Q: The target is glycerophosphodiester phosphodiesterase from Kurthia: MSKLPIYAHRGVITKAPENSMAAFQQALEEQADGLEFDVQLTKDYVAIVTHDLNLKRLTGKNYQLNEVPYNQIRKLTVGKRFLKKGTTLLTFDELLAWLIPQQIPVNIELKESFIDQFAALESLVKKCGRLQHVHISSFHEDVLRDVKRINPSLETAFIPKKAFDWTSLQAAAHIDVIHANKKRYYKAKYLNAAQQAGKKVRFYNITGQENCLKNPHQTVIGWITDYPAVVYKNSVS

The starting nanobody, numbered sequentially along its chain, is: QLQLVESGGGLVQAGGSMRLSCAASRNIVNYSTGWHRQAPGKQRELVAKIFFTQEYDADSVKGRFTISRDNTKNTVYLQMNSLKVEDTAVYYCAARNFREREEYWGQGTQVTVSS

A: All structures and binding effects here are computed predictions, with no experiment behind them.

Q: Is a binder with serine in place of Gln54, leucine in place of Arg96 and leucine in place of Arg99 a gain or a loss for binding?

A: A predicted loss, so the starting design remains the reference, the best so far and the basis for the next variant. In CDR2, Gln54 hydrogen-bonds to the target's His135. In CDR3, Arg96 bonds to the backbone of target Gln102, and Arg99 rests against target Gln31 and Tyr232. The variant cannot be placed reliably on the target, and no single substitution can be blamed.

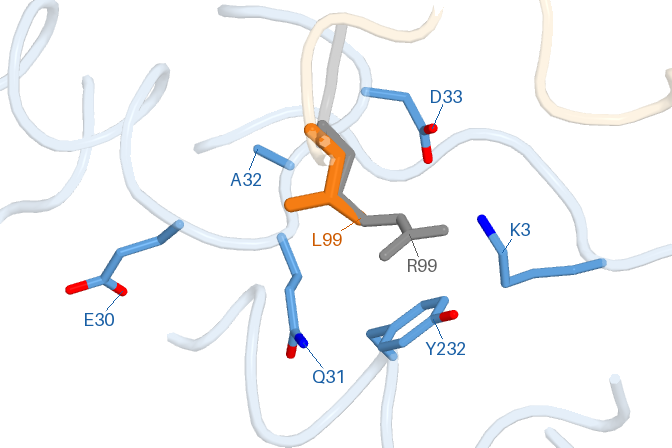
Leucine in place of Arg99 is overlaid on the reference pose near target Gln31, Asp33 and Tyr232, with the old side chain gray, the new one orange and target residues blue. Dashes in these pictures mark polar contacts in a single prediction; a bond that most other predictions lack is treated as absent in the text.

Q: True or false: valine in place of Thr53 would boost the binder's affinity.

A: False; predicted affinity goes down, and the reference stands. This CDR2 threonine only grazes the target's Glu155, Arg202 and Ile221, yet exchanging its hydroxyl for a methyl leaves no dependable binding pose. Such faint contacts do not explain the loss.

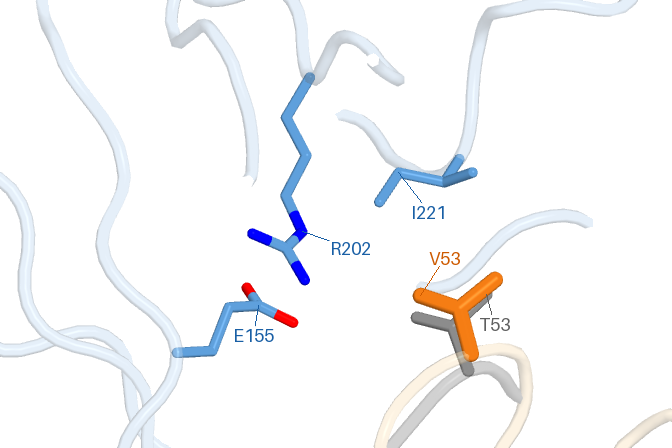
Valine in place of Thr53 is shown near target Glu155, Arg202 and Ile221.

Q: Is the variant with tryptophan in place of Phe51 predicted to bind more strongly?

A: Yes, it appears to bind far more strongly in the model and becomes the reference. Phe51, in CDR2, lies against the target's Pro5, Pro105 and His133. Tryptophan keeps both prolines and reaches target Tyr7 and Asp33, so its larger ring probably covers this patch more fully. The binder's Arg99 also gains a hydrogen bond to the backbone of target Leu4.

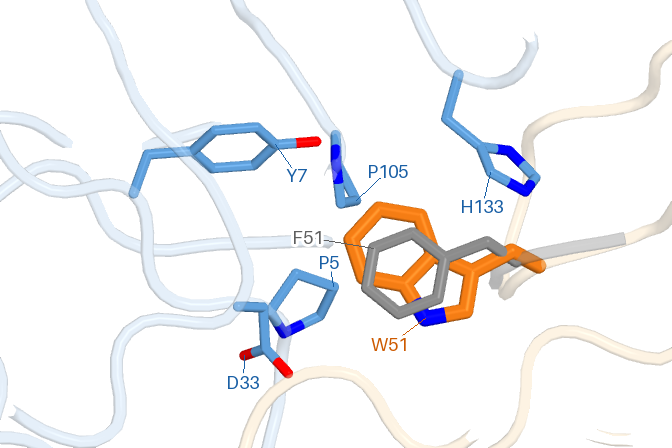
Tryptophan in place of Phe51 is shown among target Pro5, Tyr7, Asp33, Pro105 and His133.

Q: True or false: glutamate in place of Asn30, with tyrosine in place of Phe98, would cost some binding.

A: False; the pair gains predicted binding and is carried forward. In CDR1, Asn30 only brushes the target's Ser2 and Lys3, whereas glutamate sits against both and hydrogen-bonds to the Lys3 backbone. In CDR3, tyrosine keeps phenylalanine's contacts with target Asp33, Ile104, Pro105 and His133. The visible change is at position 30, but the two effects cannot be separated.

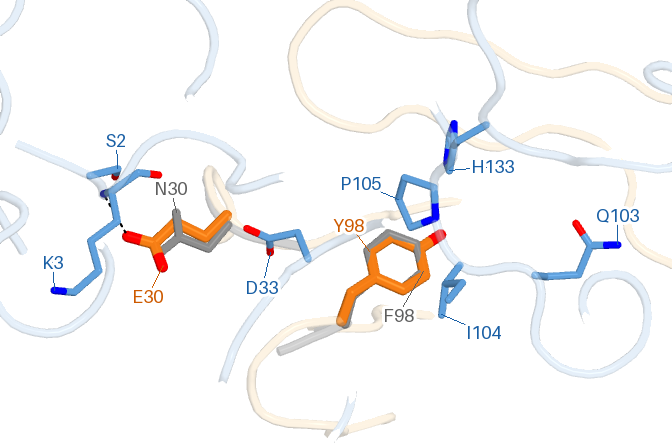
Glutamate in place of Asn30 and tyrosine in place of Phe98 are shown with target Ser2, Lys3, Asp33, Ile104 and Pro105.

Q: Is valine in place of Glu100 a gain or a loss, in your view?

A: Seemingly a loss, by the prediction, so the reference keeps glutamate. This CDR3 residue hydrogen-bonds to the target's Tyr232, which valine's side chain cannot do; it merely skims target Gln31. The binder's Ser32 and Lys49 also lose their bonds to target His133 and Gln132, so the cost may be spread across the interface.

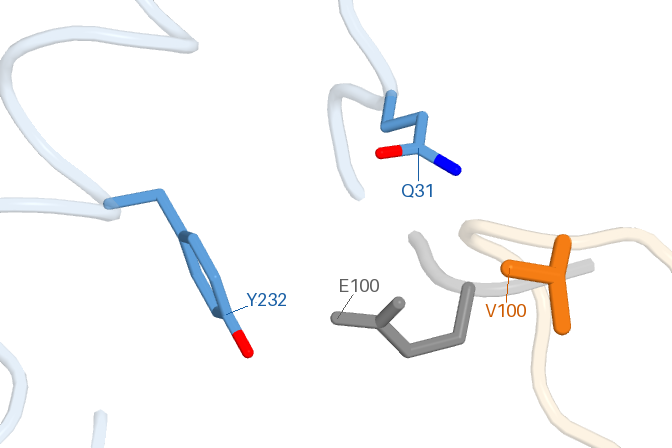
Valine in place of Glu100 is shown near target Gln31 and Tyr232.

Q: True or false: arginine in place of Glu30, with glutamate in place of Gln54, would raise affinity.

A: False; computed affinity falls, and neither is kept. Arg30 trades the target's Ser2 and Lys3 for Met1, Tyr232 and a salt bridge with Asp33. Glu54 gives up target His133 and His135 for a salt bridge with Arg202, but lies near the similarly charged Glu155. The pose shifts, and the binder's Ser32 and Lys49 lose their hydrogen bonds. These costs may outweigh the new charge pairs.

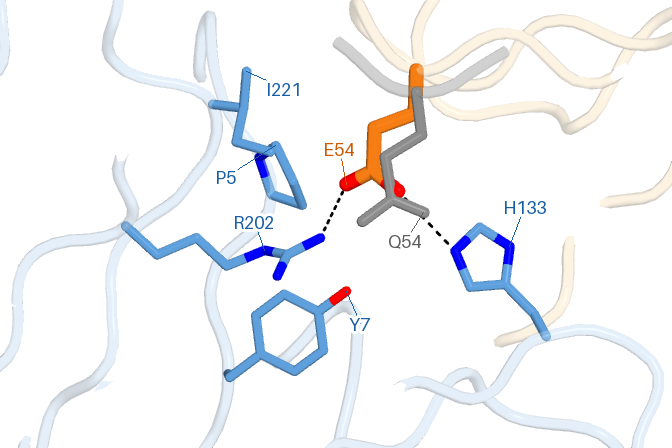
Glutamate in place of Gln54 is shown near target His133, Arg202 and Ile221, with the old binder overlaid on the new pose.

Q: Is binding predicted to strengthen with serine in place of Trp51, aspartate in place of Thr53 and serine in place of Tyr56?

A: No, it is predicted to be far weaker, leaving the reference unchanged. No trustworthy pose emerges. CDR2 loses the tryptophan covering the target's Pro5 and Pro105 and the tyrosine against its Gln132, while gaining a charge where Thr53 approaches target Glu155 and Arg202. Losing the rings is a plausible cause, though no substitution is isolated.

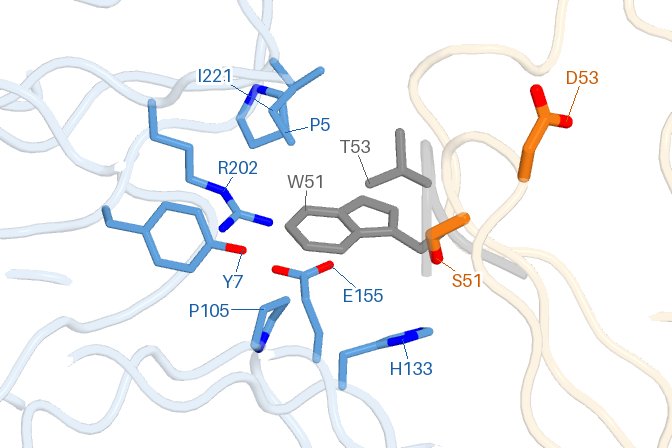
Serine in place of Trp51 and aspartate in place of Thr53 are overlaid on the reference pose near target Pro5, Pro105, Glu155 and Arg202.

Q: True or false: tyrosine in place of Ser32, with valine in place of Tyr98, would cost binding.

A: True, much of the predicted binding is lost, and the reference holds. In CDR1, Tyr32 hydrogen-bonds to the target's His133 as serine does, and adds packing against it and Pro105. Val98 retains target Ile104 and Pro105 but no longer reaches Asp33 or His133. Either the smaller residue at 98 or the bulkier one at 32 could be responsible.

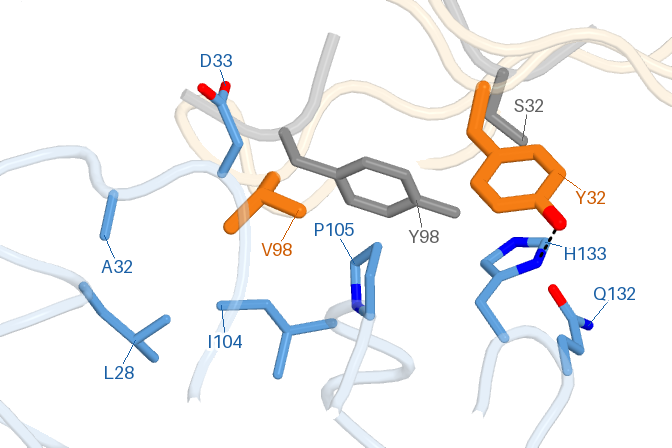
Tyrosine in place of Ser32 and valine in place of Tyr98 are shown with target Asp33, Ile104, Pro105 and His133.

Q: Does phenylalanine in place of Ser32 count as a gain or a loss?

A: A predicted gain, making this the new reference. Serine's hydrogen bond to the target's His133 gives way to a ring lying against both His133 and Pro105, which suggests that this spot rewards nonpolar coverage. The pose shifts too: the binder's Lys49 moves its hydrogen bond from target Gln132 to His133, and the binder's Glu30 comes close to the negative charge of target Asp33.

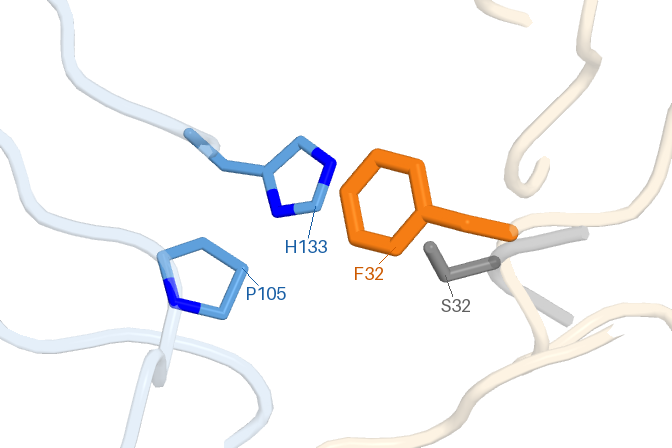
Phenylalanine in place of Ser32 is shown beside target Pro105 and His133.

Q: True or false: arginine in place of Glu30, on its own, would boost affinity.

A: False; modelled affinity stays about level, so glutamate remains. Arginine exchanges a salt bridge with the target's Lys3 for one with its Asp33, and adds hydrogen bonds to its Gln31. However, the binder's Arg99 loses its own bonds to Asp33 and the Gln31 backbone. The two arginines seem to compete for the same partners.

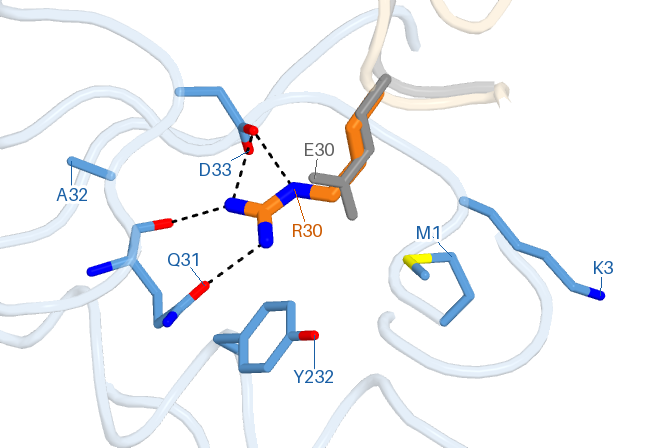
Arginine in place of Glu30 is shown with target Met1, Lys3, Gln31, Asp33 and Tyr232.

Q: Is the variant with leucine in place of Tyr98 expected to bind more strongly?

A: No, it is expected to bind far more weakly and is set aside. In the reference, Tyr98 nestles against the target's Leu28, Asp33 and Ile104 and hydrogen-bonds to the backbone of its Ala32. Leucine makes only glancing contacts. Hydrophobicity alone seems insufficient without the reach and flat face of a ring.

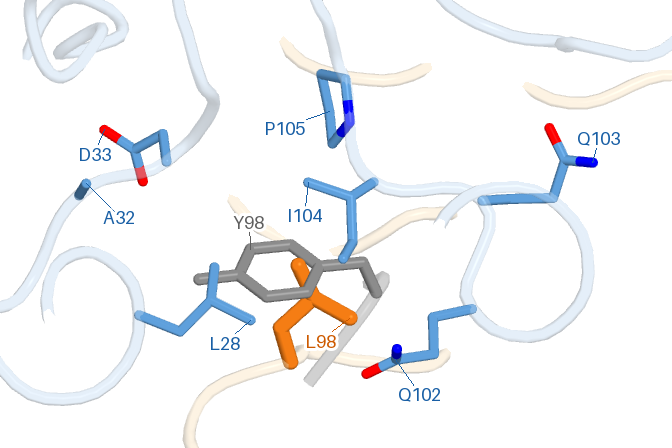
Leucine in place of Tyr98 is shown among target Leu28, Ala32, Asp33 and Ile104.

Q: True or false: valine in place of Thr53 would cost the present reference some binding.

A: False; predicted binding is retained, but without a clear gain threonine stays. Valine settles against the target's Leu4 and Ile221, which threonine hardly reaches. Position 53 now faces nonpolar neighbors instead of target Glu155 and Arg202, which may be why the same substitution is tolerated in this pose.

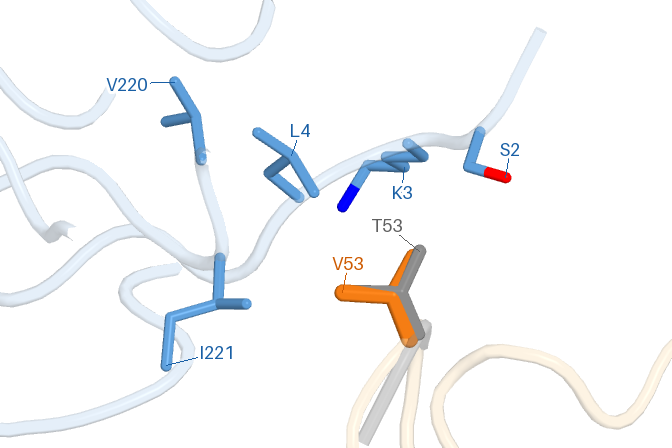
Valine in place of Thr53 is shown near target Leu4, Val220 and Ile221.

Q: Is leucine in place of Phe32, with arginine in place of Tyr98, a gain or a loss?

A: A large predicted loss, so both rings stay. Leucine loses phenylalanine's close fit against the target's Pro105 and His133. Arg98 bonds to target Gln31, Ala32 and Asp33, but the binder's Arg99 loses its bonds to those same residues, and the new positive charge sits near target Lys3. Poorer packing and competition may both contribute.

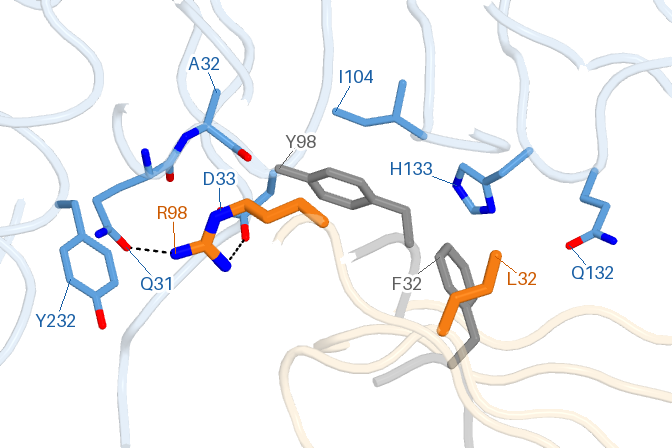
Leucine in place of Phe32 and arginine in place of Tyr98 are shown with target Gln31, Ala32, Asp33 and His133.

Q: True or false: isoleucine in place of Arg99 would improve affinity.

A: False; predicted affinity drops sharply, and arginine is kept. Arg99 forms a salt bridge with the target's Asp33 and hydrogen-bonds to the backbone of its Gln31 and Ala32. An isoleucine side chain can do neither, which probably explains why the model finds no convincing way to seat the variant.

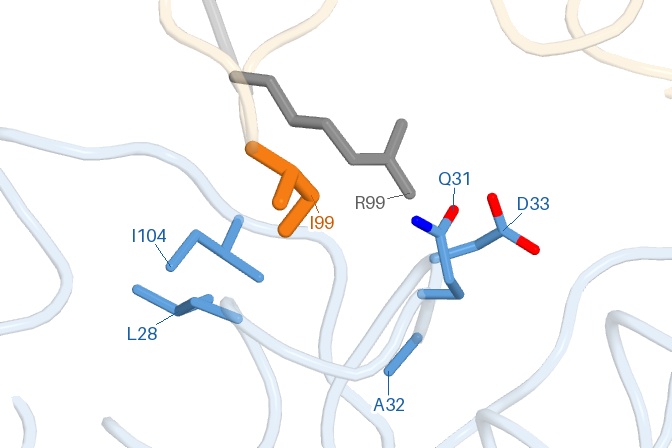
Isoleucine in place of Arg99 is shown near target Leu28, Gln31, Ala32 and Asp33.

Q: Is stronger binding predicted with isoleucine in place of Val29, arginine in place of Glu30 and serine in place of Glu100?

A: Yes, modelled binding is stronger, and this becomes the reference. Arg30 replaces repulsion from the target's Asp33 with a salt bridge, bonds to its Gln31 backbone and leans on its Tyr232. Ile29 lightly touches target Ser2 and Lys3, where valine has no lasting contact, and position 100 has none before or after. The binder's Tyr98 moves from target Leu28 and Ala32 toward Gln103, Gln132 and His133. Since Arg30 alone is about neutral, the other substitutions seem to matter, but their contacts do not show how.

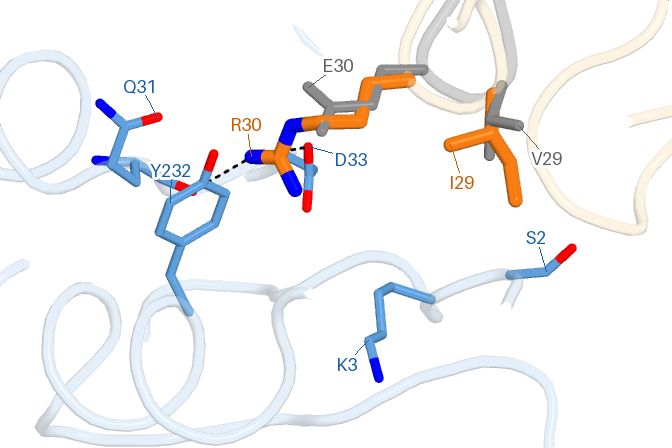
Isoleucine in place of Val29 and arginine in place of Glu30 are shown with target Ser2, Lys3, Gln31, Asp33 and Tyr232.

Q: True or false: threonine in place of Lys49 would cost some binding.

A: True, the predicted loss is large, and the reference keeps lysine. From CDR2, Lys49 hydrogen-bonds to the target's His133. Threonine makes no stable contact with the target, presumably because it is too short to span the gap.

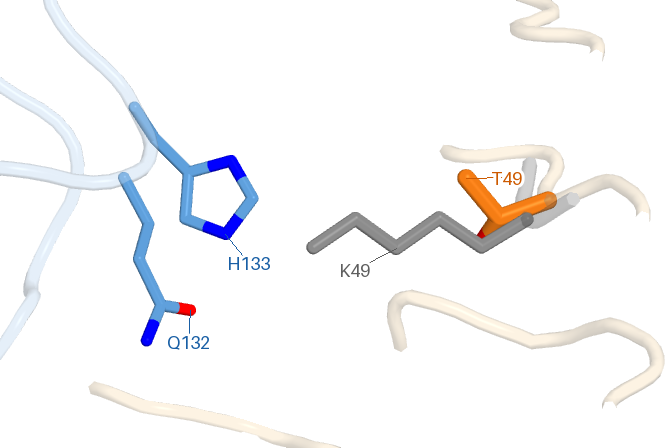
Threonine in place of Lys49 is shown near target Gln132 and His133.

Q: Which design is best overall?

A: The one carrying Ile29, Arg30, Phe32, Trp51, Tyr98 and Ser100. Its interface is modelled with confidence, and it is predicted to bind far better than the start: QLQLVESGGGLVQAGGSMRLSCAASRNIIRYFTGWHRQAPGKQRELVAKIWFTQEYDADSVKGRFTISRDNTKNTVYLQMNSLKVEDTAVYYCAARNYRSREEYWGQGTQVTVSS

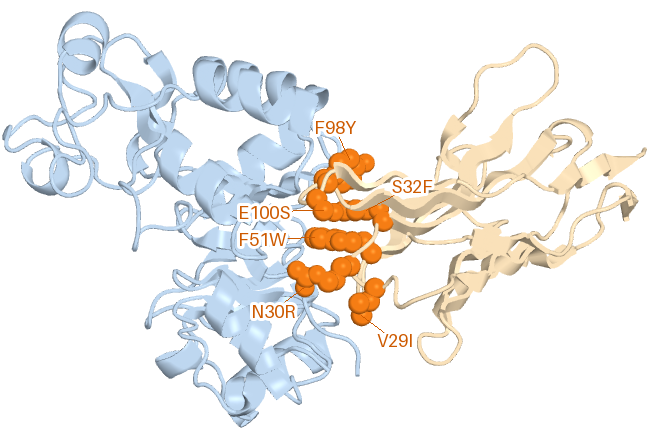
The whole final complex is shown with the target pale blue, the binder pale orange and side chains that differ from the start as orange spheres.

Q: What does this target want from a binder?

A: The predictions favor aromatic rings around the target's Pro5, Pro105 and His133: tryptophan at binder position 51, phenylalanine at 32 and tyrosine at 98, with Phe52 and Tyr56 packing alongside. They also favor long, positively charged side chains, with Lys49 reaching target His133 and Arg99 engaging the region around target Gln31 and Asp33. Arginine at 30 can pair with Asp33 too, though it accompanies a gain only together with Ile29 and Ser100.

They disfavor aliphatic residues at binder positions 98 and 99, a short side chain at 49 and, less certainly, stripping the rings from CDR2. A new salt bridge seems to offer little when it displaces an existing one, and a substitution's predicted effect can change once the pose shifts.